# Mutating a minibinder against a HIT domain-containing protein

The target is a HIT domain-containing protein: MHWKENRIKSAKNDTIRMVIKELKGSYVVFGDVQFLPGYCVLLPKREVRLLNDLTLEERQDYLLDMSFVGDAMMKALKPTRVNYEILGNKDYFLHAHLFQRYEWEDESVRYMPVWAYDASNWSNEETAYDSDKHDEIRNKIKNELEQLYNI

The starting minibinder is: MTAEEIKDYLVEQNRDYRENGGSLRPFFDNLYDAIMEFSGEDIEVVEELVEALEEEQEENFDLVIVLFIARSVLRDLRRR

All structures and binding effects described here are computed, not measured in a laboratory.

## Phenylalanine in place of Leu24

Q: What does phenylalanine in place of Leu24 do in the binder's second helix?

A: Predicted affinity is essentially unchanged, so the starting design remains the template, the best design so far. Leucine touches target Val19, and the ring also reaches Glu22 and Tyr27. However, binder Phe28 and Ile65 lose contact with Val19, which may cancel the gain.

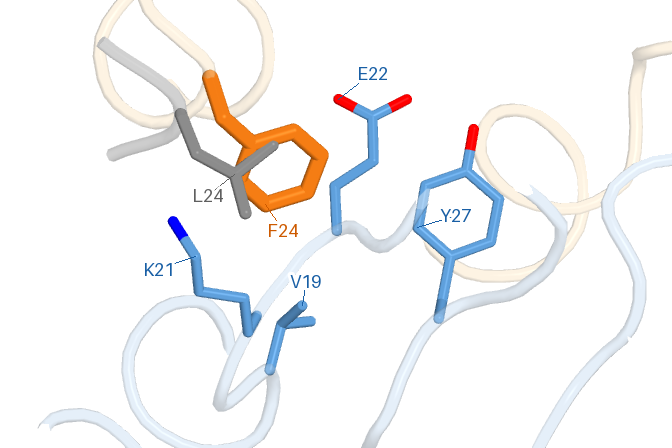
Phenylalanine (orange) in place of Leu24 (gray), with target Val19, Lys21, Glu22 and Tyr27 in blue. Only one of the repeated predictions is pictured each time, with dashes for its possible hydrogen bonds; a bond that most other predictions lack is treated as absent in the text.

## Asparagine in place of Ile69

Q: How does the fourth helix respond to asparagine in place of Ile69?

A: Predicted affinity decreases. Isoleucine only grazes target Thr15, and the candidate cannot be placed reliably on the target, so contacts leave the loss unexplained.

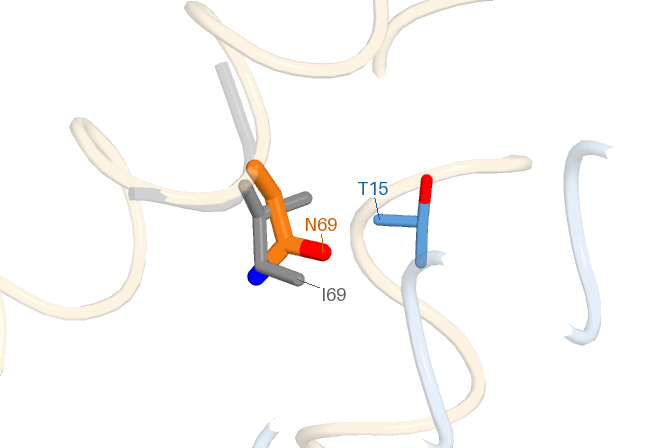
Asparagine in place of Ile69, overlaid on the template's pose near target Thr15.

## Tryptophan in place of Arg25

Q: What follows from tryptophan in place of Arg25, in the second helix?

A: Predicted affinity holds steady. Like arginine, tryptophan lies against target Ile16 and Arg17. It also reaches target Arg138 and hydrogen-bonds to the Val19 backbone, without evident benefit, and the template keeps arginine.

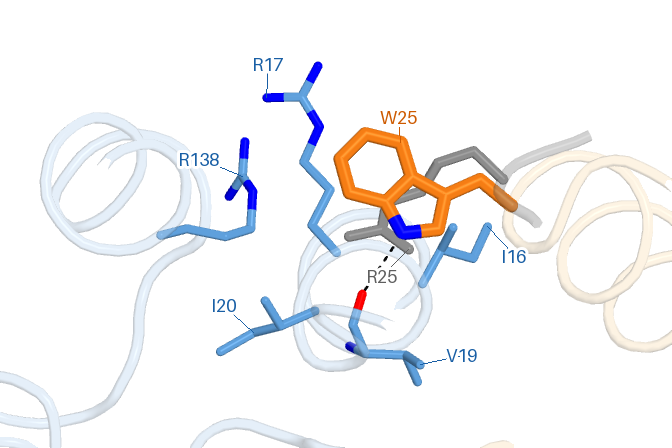
Tryptophan in place of Arg25, with target Ile16, Arg17, Val19, Ile20 and Arg138.

## Valine in place of Arg18, histidine in place of Arg71

Q: What happens with valine in place of Arg18 in the first helix and histidine in place of Arg71 in the fourth?

A: Predicted affinity decreases. In the template, Arg18 forms a salt bridge with target Glu22 and a hydrogen bond to Tyr27, while Arg71 pairs with target Glu47. The candidate has no dependable pose. Losing these charge pairs is a plausible cause, but neither mutation can be blamed alone.

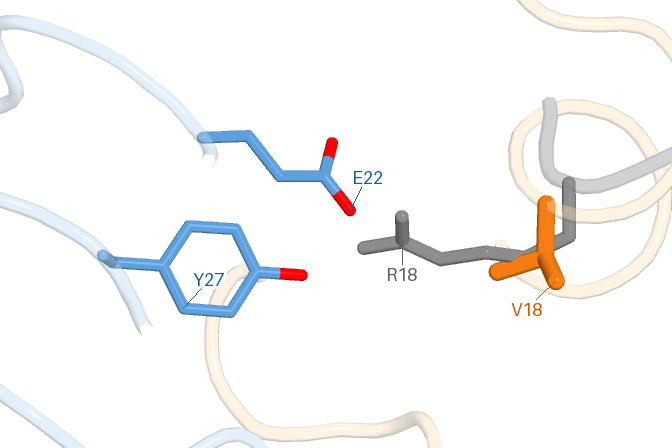
Valine in place of Arg18, overlaid on the template's pose beside target Glu22 and Tyr27.

## Leucine in place of Phe28

Q: How does a candidate fare with leucine in place of Phe28, in the second helix?

A: Predicted affinity increases greatly, and this candidate becomes the template. Both side chains rest on target Ile16 and Val19, so the contacts do not explain the gain. A smaller, branched side chain may fit this hydrophobic patch more comfortably than a rigid ring.

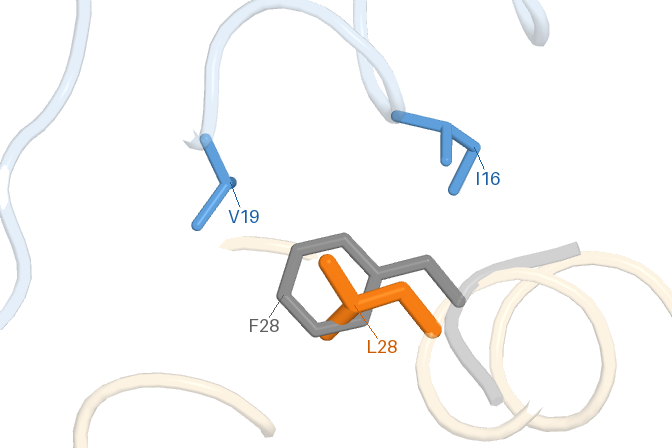
Leucine in place of Phe28, with target Ile16 and Val19.

## Leucine in place of Phe68

Q: What about the same exchange in the fourth helix, leucine in place of Phe68?

A: Predicted affinity stays about level, and the template keeps phenylalanine. The ring sits against target Met18, Val19 and Val29, whereas leucine only brushes Val19, Val29 and Leu43. Lighter hydrophobic contact apparently suffices here.

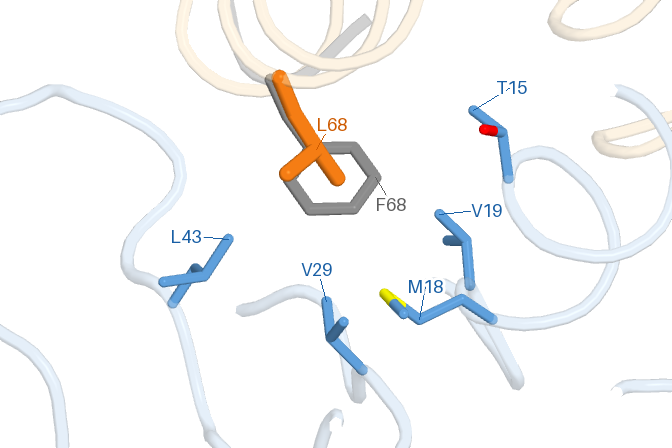
Leucine in place of Phe68, with target Thr15, Met18, Val19, Val29 and Leu43.

## Proline in place of Phe61, glutamate in place of Asp76

Q: What comes of proline in place of Phe61, in a loop, together with glutamate in place of Asp76, in the fourth helix?

A: Predicted affinity increases, and both mutations enter the template. Proline nestles against target Arg46, which phenylalanine hardly reaches, while glutamate keeps aspartate's contact with target Ala11. Proline may also stiffen the loop, but the two contributions cannot be separated.

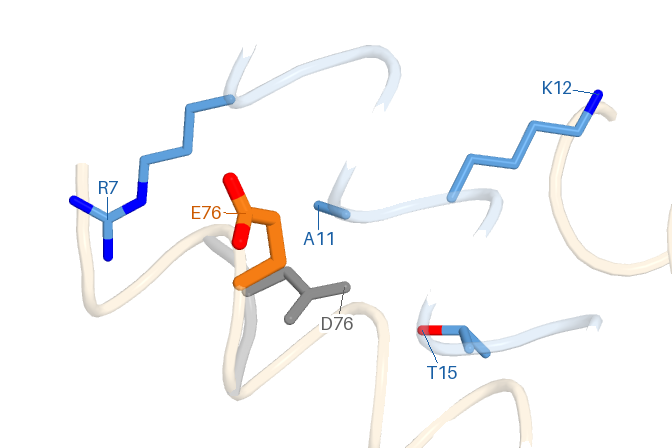
Glutamate in place of Asp76, with target Arg7, Ala11, Lys12 and Thr15.

## Tyrosine in place of Leu24

Q: Does tyrosine in place of Leu24, in the second helix, change anything?

A: Predicted affinity decreases. In this template leucine leans on target Lys21. Tyrosine meets Val19 and Glu22 instead, and binder Tyr17 loses its hydrogen bond to Glu22. Since phenylalanine is tolerated in the starting design, the hydroxyl or the altered surroundings may matter more than ring size.

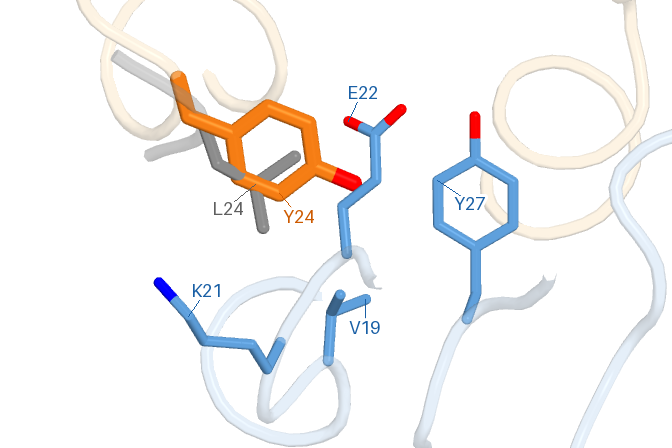
Tyrosine in place of Leu24, with target Val19, Lys21, Glu22 and Tyr27.

## Histidine in place of Arg25

Q: What is the effect of histidine in place of Arg25, one residue along?

A: There is no appreciable change in predicted affinity, and the template stands. Arginine touches target Ile16 and Arg17, holding its charge near those of Arg17 and Arg138. Largely neutral histidine keeps the Ile16 contact and hydrogen-bonds to the target's Val19 backbone. Simply removing the positive charge seems to achieve little.

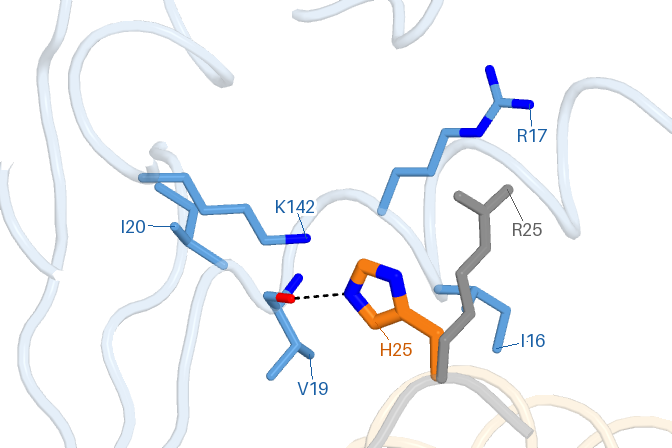
Histidine in place of Arg25, with target Ile16, Arg17, Val19, Ile20 and Lys142.

## Arginine in place of Leu63

Q: How does arginine in place of Leu63 play out in the loop before the fourth helix?

A: The mutation decreases predicted affinity. Leucine has no consistent target contact, while arginine skims target Lys45, and binder Arg18 loses its hydrogen bond to target Tyr27. Charge repulsion or a disturbed loop could be responsible.

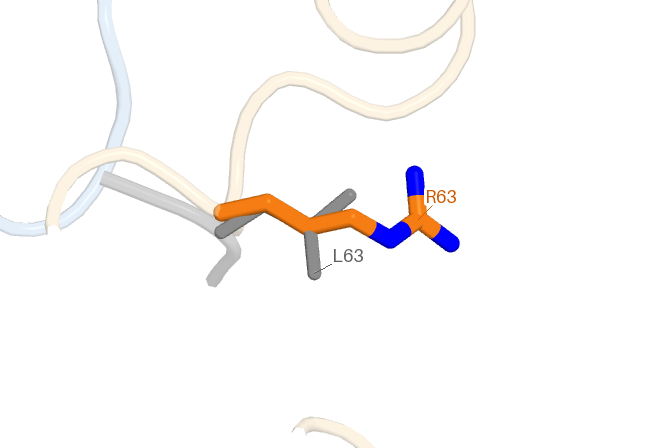
Arginine in place of Leu63, with no target residue near enough to draw.

## Aspartate in place of Arg25

Q: What does the second helix make of aspartate in place of Arg25?

A: Predicted affinity increases, and aspartate joins the template. Where arginine sits among like charges, aspartate forms salt bridges with target Arg17, Arg138 and Lys142. As tryptophan and histidine make no real difference, attraction to this basic patch is the likely benefit.

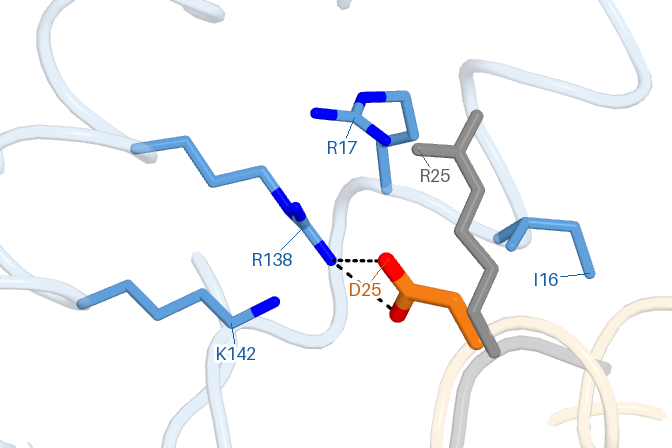
Aspartate in place of Arg25, with target Ile16, Arg17, Arg138 and Lys142.

## Serine in place of Ile69

Q: Where does serine in place of Ile69, in the fourth helix, leave the design?

A: Predicted affinity decreases sharply. Isoleucine now rests against target Thr15, whereas serine scarcely reaches Val19. The binder shifts, parting its Leu28 from target Ile16 and its Arg71 from target Glu47. Together with the asparagine result, this suggests that hydrophobic bulk here helps seat the binder.

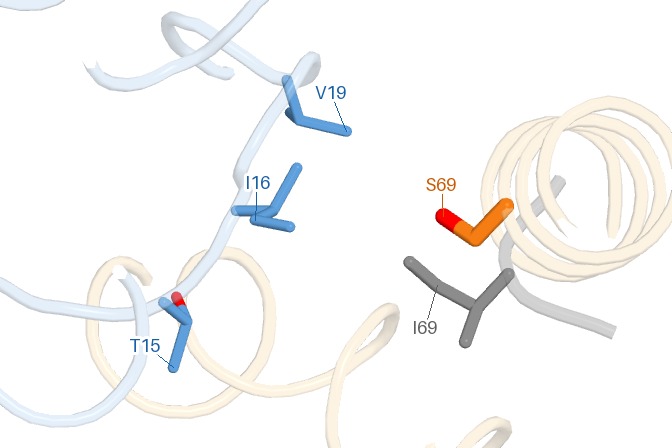
Serine in place of Ile69, with target Thr15, Ile16 and Val19.

## Serine in place of Ile65

Q: And serine in place of Ile65, one helical turn earlier?

A: A large decrease in predicted affinity follows. Isoleucine lies against target Val19 and Tyr27, a surface that small, polar serine probably cannot cover. The candidate's pose is too uncertain to show new contacts.

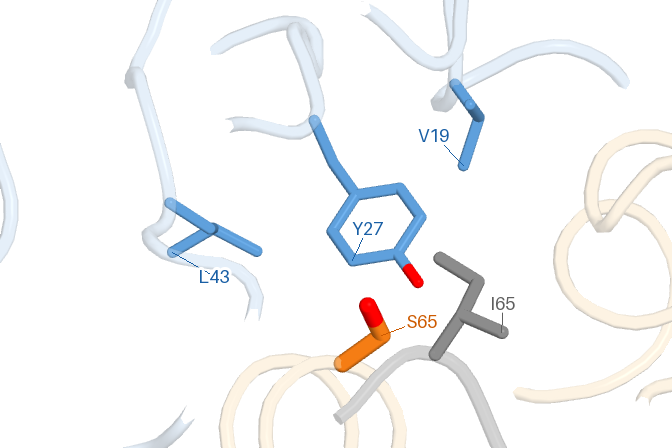
Serine in place of Ile65, with target Val19, Tyr27 and Leu43.

## Lysine in place of Leu24

Q: What results from lysine in place of Leu24, in the second helix?

A: Predicted affinity decreases. Lysine trades leucine's contact with target Lys21 for contact with Val19 and a hydrogen bond to its backbone. It also approaches target Arg138, while binder Asp25 loses its salt bridge to target Lys142. Added positive charge appears ill suited to this basic region.

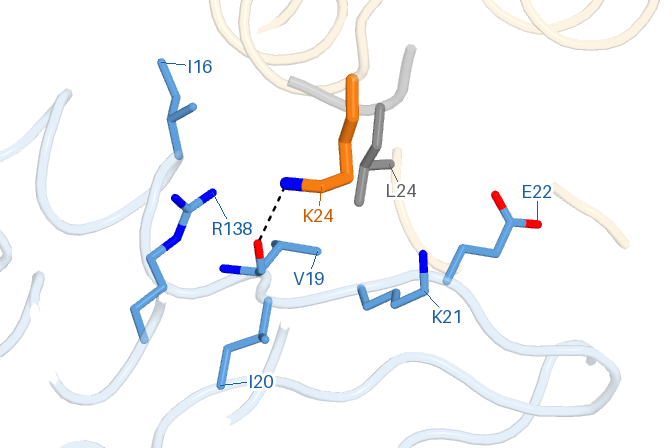
Lysine in place of Leu24, with target Ile16, Val19, Ile20, Lys21, Glu22 and Arg138.

## Glycine in place of Ser72

Q: How does glycine in place of Ser72 fare in the fourth helix?

A: Predicted affinity increases, making this candidate the template. Serine rests on target Thr15, whereas glycine hydrogen-bonds to it through the backbone. Binder Pro61 also gains a backbone hydrogen bond with target Glu47, although binder Arg71 loses its salt bridge there. Glycine usually destabilizes helices, but here it may allow a closer approach.

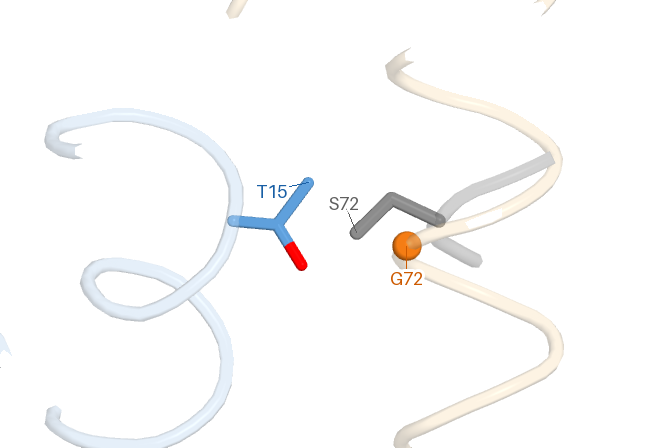
Glycine in place of Ser72, with target Thr15.

## Alanine in place of Gln57

Q: What does alanine in place of Gln57 do in the third helix?

A: Predicted affinity decreases steeply. Glutamine lies against target Glu47, while alanine makes no lasting contact. The binder moves, and its Tyr17, Pro61 and Gly72 lose their hydrogen bonds to the target. Glutamine may therefore brace the whole arrangement.

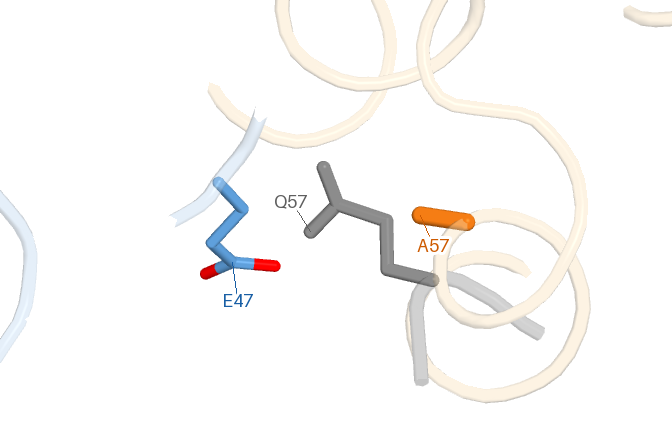
Alanine in place of Gln57, with target Glu47.

## Lysine in place of Leu24, leucine in place of Gly72

Q: What if the second helix carries lysine in place of Leu24 and the fourth carries leucine in place of Gly72?

A: The pair decreases predicted affinity. Lysine keeps the contact with target Lys21 but trades Glu22 for Val19, and binder Asp25 again loses target Lys142. Leucine touches target Thr15 and Met18 but lacks glycine's hydrogen bond. Lysine alone is unfavorable in an earlier template, so leucine's share is unclear.

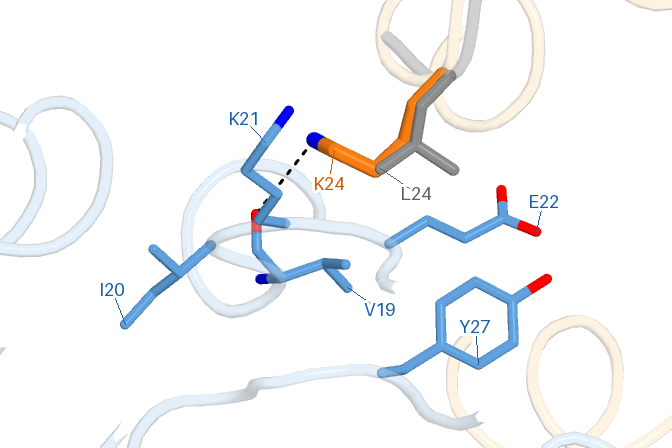
Lysine in place of Leu24, with target Val19, Ile20, Lys21, Glu22 and Tyr27.

## The resulting design

The best design overall carries Asp25, Leu28, Pro61, Gly72 and Glu76. Its predicted affinity is greatly increased over the start, and its interface is modelled with confidence.

Its sequence is: MTAEEIKDYLVEQNRDYRENGGSLDPFLDNLYDAIMEFSGEDIEVVEELVEALEEEQEENPDLVIVLFIARGVLRELRRR

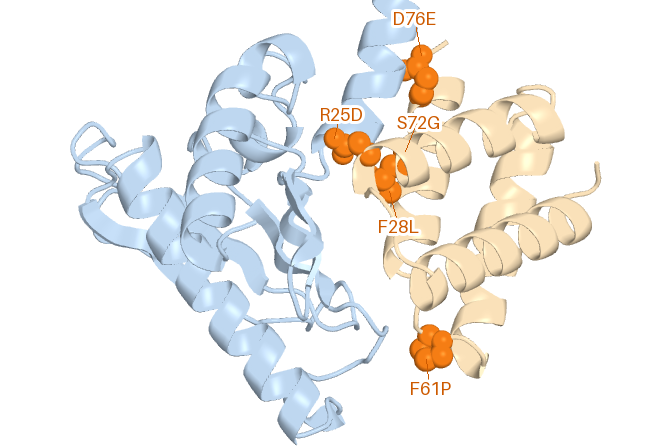
The whole final complex, with the target pale blue, the binder pale orange and side chains that differ from the start as orange spheres.

## What this target wants from a binder

The predictions favor a hydrophobic center: binder Leu28, rather than phenylalanine, against target Ile16 and Val19, and binder Ile65 against target Val19 and Tyr27. Nearby, binder position 69 favors isoleucine, while position 68 accepts phenylalanine or leucine.

Around this center, they favor complementary charges. Binder Asp25 faces the basic patch at target Lys142, and binder Arg18 pairs with target Glu22. Binder Asp29 and Asp33 pair with target Lys12, though neither is tested by mutation.

They also favor binder Gly72 beside target Thr15 and binder Gln57 against target Glu47, with binder Pro61 and Glu76 supported only as a pair. In the binder, they argue against small polar residues at 65 or 69, alanine at 57, tyrosine or lysine at 24, arginine at 63, and removing Arg18 and Arg71 together.